# Designing a minibinder for a Nonomuraea sigma factor

The target is a sigma factor, or possibly one domain of it, from an unclassified Nonomuraea. Sigma factors direct bacterial RNA polymerase to promoters. The binding site is mostly helical, with hydrophobic side chains bordered by polar and charged ones.

Target sequence: MPDATQVFADHRELLFSIVYNMLGSVADTEDVLQETWLSWSSASRERVDHPRAYLVRIAVNQALAQQSALRRRRETYVRTVTSFASPVEPA

Starting binder, a 79-residue helical miniprotein: ERELSDSELMAMLRRMIRAIREASEGDVPEVIREWIRTINAYDLSDENDDIFFIVLDAAIEINRRRRRRRRRRRRRRRR

Predicted starting complex, target first:
Amino acid sequence: MPDATQVFADHRELLFSIVYNMLGSVADTEDVLQETWLSWSSASRERVDHPRAYLVRIAVNQALAQQSALRRRRETYVRTVTSFASPVEPA
Amino acid sequence: ERELSDSELMAMLRRMIRAIREASEGDVPEVIREWIRTINAYDLSDENDDIFFIVLDAAIEINRRRRRRRRRRRRRRRR
């Protein structure tokens, strides 16, 4: 298992590029990367098959949360453009 | 079809994010389809395929937040 610090460092440029293009602010991007590191450092890394994709997932989710505190889209799968559409009826 | 280097992946992701952010709301589905076709022309590893769709989901959400400011999906609720 590669060292956790080295794995994060190897992918930092990718994470920065994605998050910066989402948020447009260096300061906001650095905040997201710090939160991503914290999540990564506390994760059960032995069970992560694809560390780069996992890190991207954390960073993207944090960037979306930072951009909007009220609402965020957390659809399980974006690959299905037309997922099951639920009626918006009150319970 | 060829494999992507890390720098090529970053460039593709950057261009995809920009294209979806800049798309008018009516064009978003077509832009998504064009990017999926572009990605399918490459022989992506499973991991890079996952990364592509994770980032695509985020770009769509950013665009949807812009659309929400103009039009609310919930406006069709009971009056």
């Amino acid at each position: 298992m590669p060292d956790a610090t080295q794995v994060f460092a190897d992918h930092r440029e990718l994470l920065f590029s994605i998050v910066y293009n989402m948020l447009g602010s260096v300061a906001d991007t650095e905040d997201v990367l710090q939160e991503t590191w914290l999540s990564w450092s506390s994760a059960s890394r032995e069970r992560v098959d694809h560390p780069r994709a996992y890190l991207v997932r954390i960073a993207v989710n944090q960037a979306l949360a930072q951009q909007s505190a009220l609402r965020r889209r957390r659809e399980t799968y974006v690959r299905t453009v037309t997922s099951f559409a639920s009626p918006v009826e009150p319970a | 079809e060829r494999e992507l280097s890390d720098s090529e992946l970053m460039a593709m992701l950057r261009r995809m994010i920009r294209a979806i952010r800049e798309a008018s709301e009516g064009d978003v589905p077509e832009v998504i389809r064009e990017w999926i076709r572009t990605i399918n022309a490459y022989d992506l590893s499973d991991e890079n395929d996952d990364i592509f769709f994770i980032v695509l989901d985020a770009a769509i959400e950013i665009n949807r937040r812009r659309r929400r400011r103009r039009r609310r999906r919930r406006r069709r609720r009971r009056r």

All structures and binding effects here are predicted by computer, not measured in a laboratory.

Binder helices 1 and 3 cover the target's hydrophobic Leu14, Ile18, Met22, Val56, Val60 and Leu64, with polar contacts to its Asn21, Arg52 and Gln67. Each candidate carries mutations in the binder and is compared with the parent sequence, the best design so far.

## Helix 3 and its neighbours

The first candidate combines Ile20→Val and Arg69→Glu, and is predicted to be strongly advantageous. Position 20 has no steady target contact before or after. Arg69 has none either, but Glu69 forms a salt bridge with target Arg71, and binder Leu9 now packs against target Leu14. Placing an acid opposite an arginine plausibly helps, although the two mutations cannot be judged separately. Both enter the parent sequence.

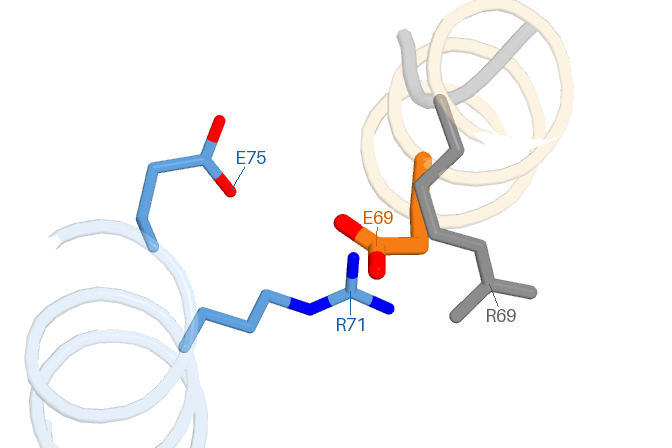
Arg69→Glu near target Arg71 and Glu75, with the old binder overlaid on the new pose, the old side chain gray, the new one orange and target residues blue. In every panel, a dashed line is a polar contact in that particular model; only those that persist from model to model count as bonds in the text.

Together, Ile54→Thr, Val55→Lys, Ile62→Phe and Arg66→Lys are predicted to be damaging. The original hydrophobic residues rest on the target: Ile54 on Arg57 and Val60, Val55 on Ile18, and Ile62 on Met22 and Leu64. The candidate adopts a different pose, in which Thr54 hydrogen-bonds to target Arg52 and the other new residues make no lasting contact. That bond apparently cannot replace the lost packing.

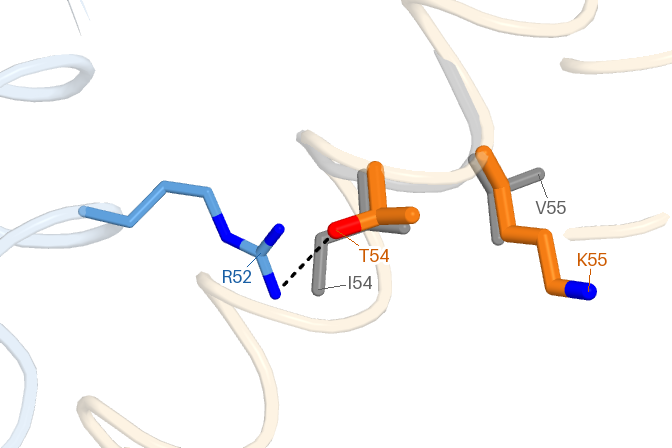
Ile54→Thr and Val55→Lys with target Arg52, the old binder overlaid on the new pose.

## The paired faces of helices 1 and 3

For Ile17→Leu with Asp50→Ser, the predicted effect is severely damaging, and the binder cannot be placed reliably. In the parent sequence, Ile17 fits against target Ile18, Asn21 and Met22, while Asp50 only grazes target Ala53. Leucine branches differently from isoleucine and may fit this spot poorly, but Asp50 could also matter.

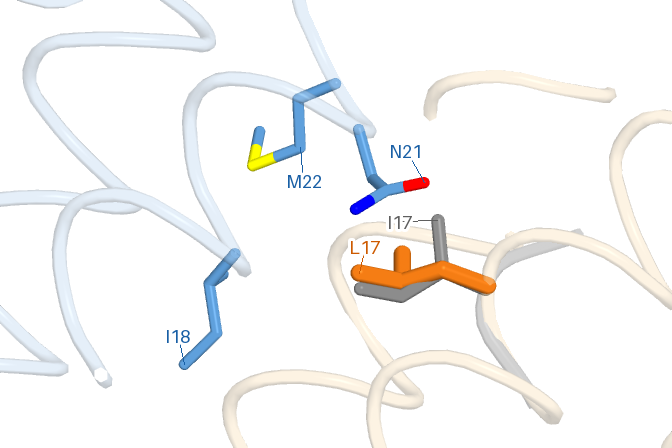
Ile17→Leu beside target Ile18, Asn21 and Met22.

Leu9→Ala with Asp50→Ala is also predicted to be severely damaging, again leaving the pose uncertain. Alanine is probably too short to reach target Leu14 as Leu9 does. This candidate and the previous one both remove Asp50, which hints at a role that its faint target contact does not explain.

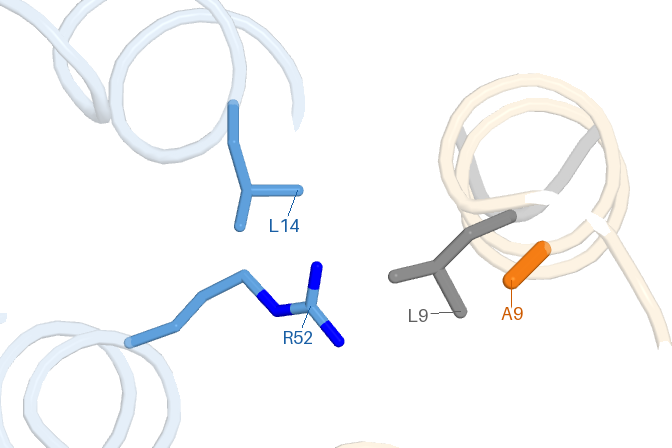
Leu9→Ala with target Leu14 and Arg52.

The pair Arg18→Ala and Ile54→Leu is predicted to be very damaging. Ala18 cannot make the hydrogen bond that binder Arg18 offers target Asn21. Leu54 still meets target Arg57 but loses Val60, suggesting that shape matters here as well as hydrophobicity.

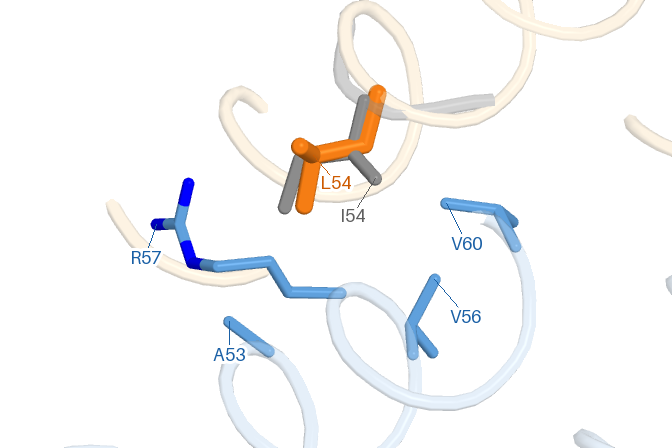
Ile54→Leu among target Ala53, Val56, Arg57 and Val60.

Combining Leu13→Tyr and Arg65→Lys is predicted to be highly damaging, and no dependable pose emerges. Binder Leu13 lies against target Ile18, where tyrosine may be too bulky. Arg65 packs along target Leu64 and hydrogen-bonds to its backbone, to Gln67 and to Ser68. Lysine keeps the charge but lacks the broad guanidinium group suited to such a network.

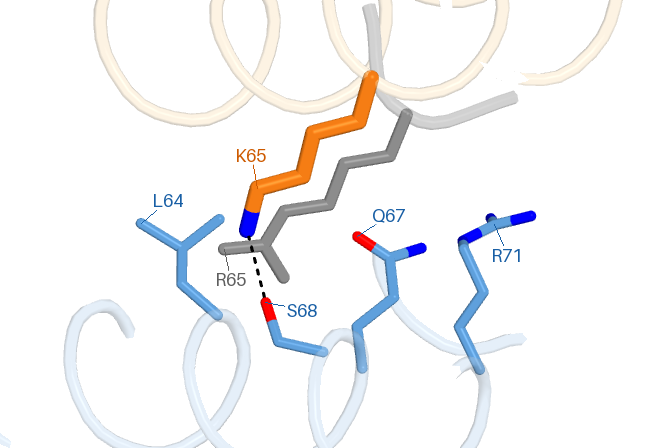
Arg65→Lys near target Leu64, Gln67, Ser68 and Arg71.

## Around target Arg52 and Asn21

Asp6→Ala and Leu9→Phe are jointly predicted to be damaging. Ala6 gives up the salt bridge to target Arg52, and Phe9, though hydrophobic, does not keep leucine's contact with target Leu14. Binder Glu47 pairs with Arg52 instead, while Glu69 loses its bridge to target Arg71.

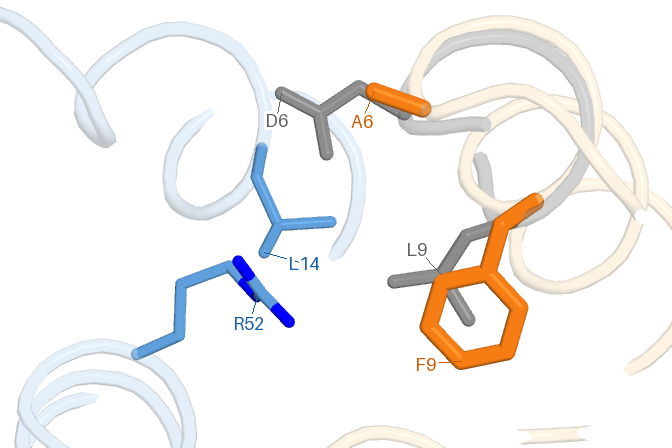
Leu9→Phe and Asp6→Ala with target Leu14 and Arg52.

A candidate carrying Asp6→Ser and Arg14→Glu is likewise predicted to be damaging. Glu14 packs against target Asn21 as arginine did, but Ser6 loses target Arg52, which again pairs with binder Glu47. Binder Leu9, Arg18 and Glu69 also lose their respective links to target Leu14, Asn21 and Arg71. Glu47 seems an insufficient substitute for an acid at position 6.

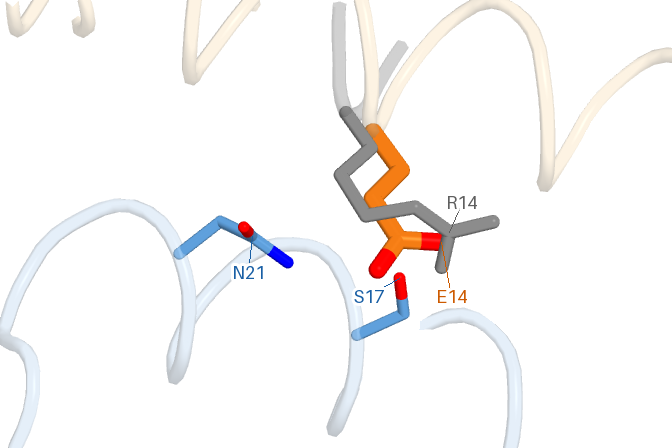
Arg14→Glu beside target Ser17 and Asn21.

With Arg21→Ser, Ile54→Asp, Glu69→Asp and Arg76→Ser, the prediction is strongly damaging. Ser21 loses the hydrogen bond to the backbone of target Asn21. Asp54 only brushes target Arg57 and Val60, so the nearby positive charge does not appear to make an acid suitable. Asp69 retains the bridge to target Arg71, and position 76 stays out of contact. Binder Glu47 trades its backbone hydrogen bond with target Arg52 for a salt bridge.

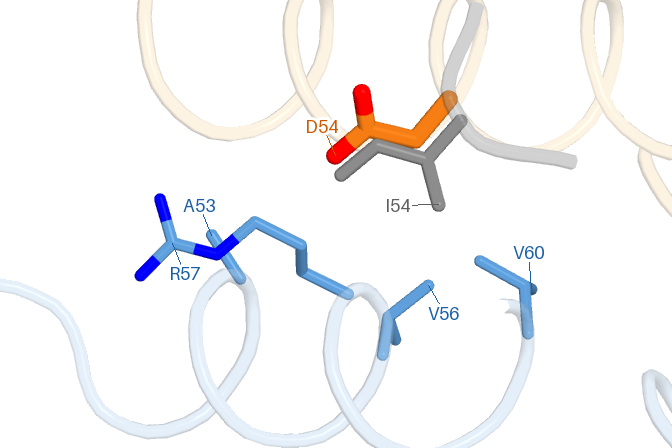
Ile54→Asp among target Ala53, Val56, Arg57 and Val60.

## Along helix 3 to the tail

Glu47→Tyr plus Glu69→Ala is predicted to be severely damaging, with no trustworthy pose. Glu47 normally nestles against target His50, Arg52 and Ala53 and hydrogen-bonds to the backbone of the latter two. A carboxylate suits exposed backbone NH groups, and tyrosine is unlikely to mimic it. Ala69 also removes the acid that pairs with target Arg71.

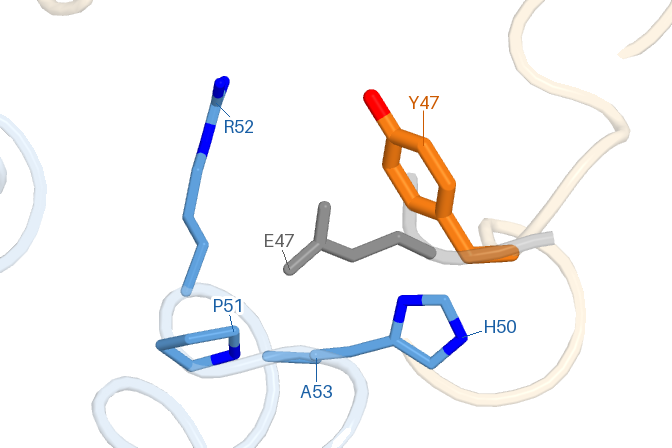
Glu47→Tyr overlaid on the parent pose, near target His50, Pro51, Arg52 and Ala53.

The set Ala58→Phe, Arg71→Phe, Arg75→Ser and Arg76→Met is predicted to be highly damaging and yields no credible placement. The three binder arginines have no steady target contacts, whereas Ala58 sits against target Met22 and Val60. Crowding by a large ring at position 58 is the likeliest explanation.

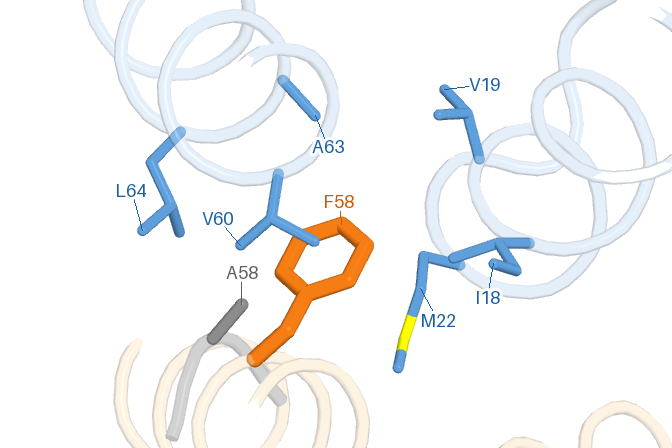
Ala58→Phe surrounded by target Ile18, Met22, Val60 and Leu64.

Pairing Asp6→Ser with Arg72→Lys is predicted to be damaging. The salt bridges from Asp6 to target Arg52 and from Arg72 to target Glu75 both disappear, as does binder Met10's packing on target Ser17. Lysine's matching charge does not preserve the tail's bridge, though losing Asp6 might alone account for the result.

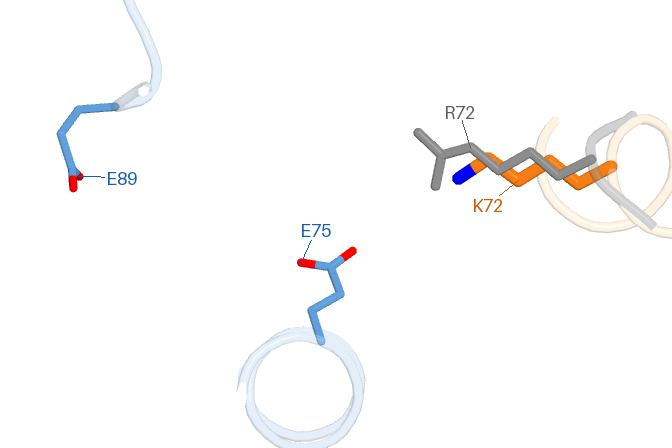
Arg72→Lys near target Glu75 and Glu89.

## The central patch and its rim

Asp6→Trp, Ile17→Asp, Val55→His and Ile62→Lys together are predicted to be severely damaging, and the pose is unresolved. Besides removing the acid facing target Arg52, they put polar or charged groups where binder residues cover target Ile18, Met22 and Leu64. Burying such groups without partners is generally costly.

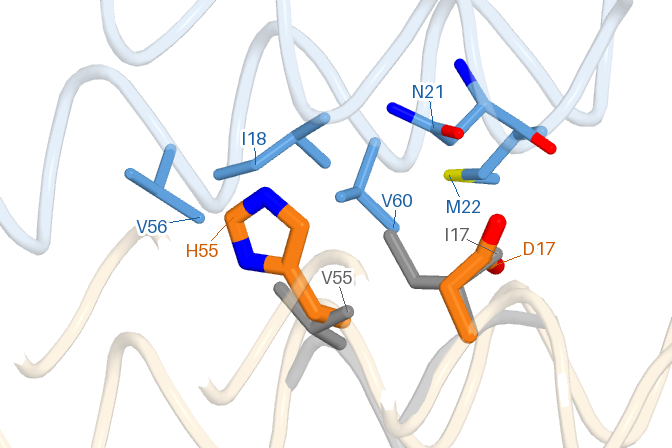
Ile17→Asp and Val55→His overlaid on the parent pose, near target Ile18, Asn21, Met22, Val56 and Val60.

Ile62→Leu with Arg79→Gln is predicted to be advantageous. Leu62 keeps isoleucine's packing on target Met22 and Leu64 and also reaches Gln67, although binder Ile17 loses touch with Met22. Position 79 stays clear of the target, so a better fit at 62 is the more plausible cause. Both mutations join the parent sequence.

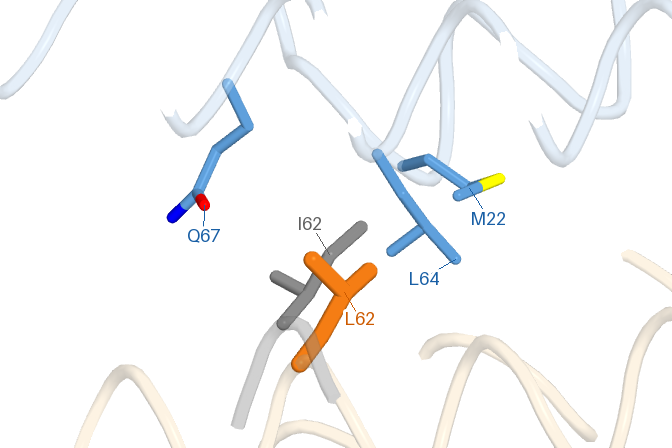
Ile62→Leu against target Met22, Leu64 and Gln67.

Applied to this new parent, Glu47→Pro and Glu69→Asp are predicted to be very damaging, leaving no reliable pose. Proline lacks the carboxylate that suits the backbone of target Arg52 and Ala53. Glu69 now lies near the like charge of target Glu75, and aspartate conserves that charge, so position 47 is the stronger suspect.

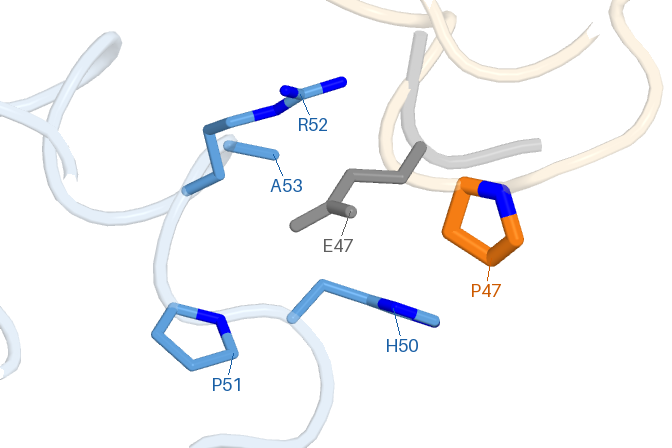
Glu47→Pro overlaid on the parent pose, near target His50, Pro51, Arg52 and Ala53.

For Ser7→Arg, Arg14→Ala, Arg21→Lys and Asp43→Ile, the predicted effect is advantageous. Arg7 forms a salt bridge with target Glu13, where serine had no steady contact. Lys21 keeps the hydrogen bond to target Asn21's backbone and adds one to Met22's. Ala14 only skims target Ser17 and Asn21, giving up arginine's packing, and loop position 43 remains out of contact. Binder Ile17 and Ala58 regain target Met22 and Val60, respectively. The new polar links may explain the gain, and all four mutations are carried forward.

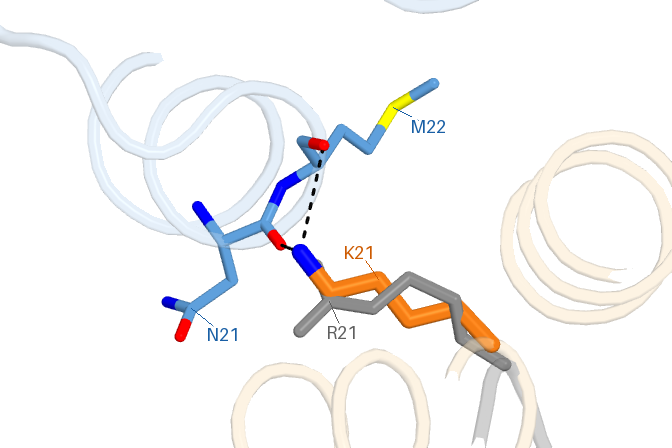
Arg21→Lys beside target Asn21 and Met22.

Val31→Ala with Asn48→Glu is predicted to be strongly damaging. Position 31, in helix 2, makes no target contact either way. Glu48 replaces asparagine's hydrogen bond to target Arg52 with a salt bridge. Binder Glu47 also bridges to Arg52, Glu69 to target Arg71, and Leu9 meets target Leu14, while Arg18 loses its hydrogen bond to target Asn21. These contacts do not readily explain the decline; crowded acids or a weakened binder core are possibilities.

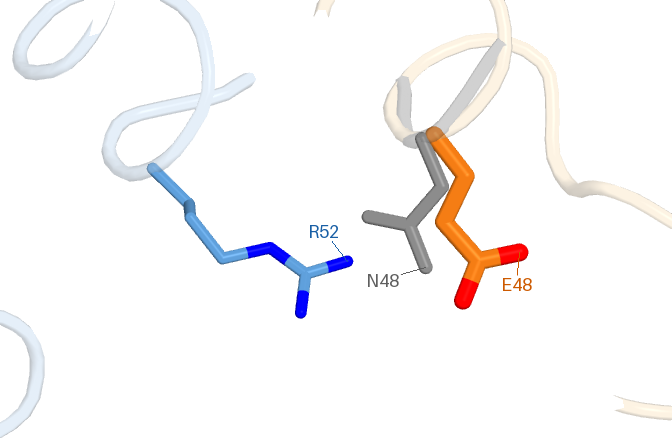
Asn48→Glu beside target Arg52.

## The interface as a whole

The best design carries Ser7→Arg, Arg14→Ala, Ile20→Val, Arg21→Lys, Asp43→Ile, Ile62→Leu, Arg69→Glu and Arg79→Gln. Its predicted advantage over the start is large, and its interface is modelled with confidence.

Final sequence: ERELSDRELMAMLARMIRAVKEASEGDVPEVIREWIRTINAYILSDENDDIFFIVLDAAIELNRRRRRERRRRRRRRRQ

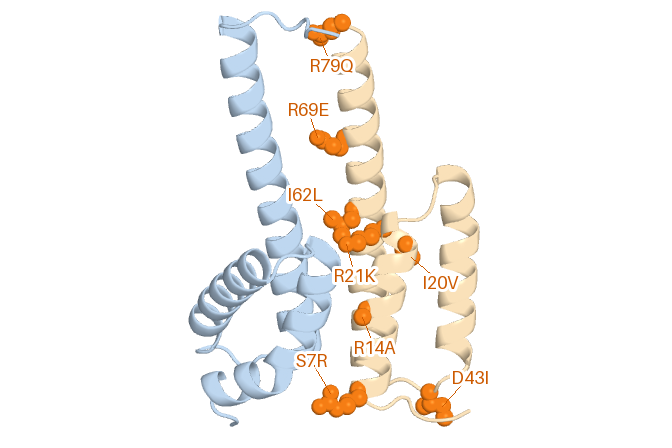
The final complex, with the target pale blue, the binder pale orange and side chains that differ from the start as orange spheres.

Since every candidate combines mutations, preferences at single positions remain inferences. The predictions favor a closely fitted hydrophobic centre: binder Met10, Leu13, Ile17, Ile51, Ile54, Val55, a small Ala58 and Leu62, covering target Leu14, Ile18, Met22, Val56, Val60 and Leu64.

Around it, they favor binder Asp6 and Asn48 facing target Arg52, Glu47 at the backbone of target Arg52 and Ala53, and Arg7 opposite target Glu13. Long hydrogen-bond donors suit positions 18 and 21 near target Asn21, and arginine suits position 65 near target Gln67 and Ser68. Glu69 belongs to the largest gain, but its salt bridge is absent from the final model.

The predictions argue against charges or bulky rings in the centre and against removing Asp6, Glu47 or Asp50. They also warn against assuming that similar side chains are interchangeable, or that more salt bridges mean a better design.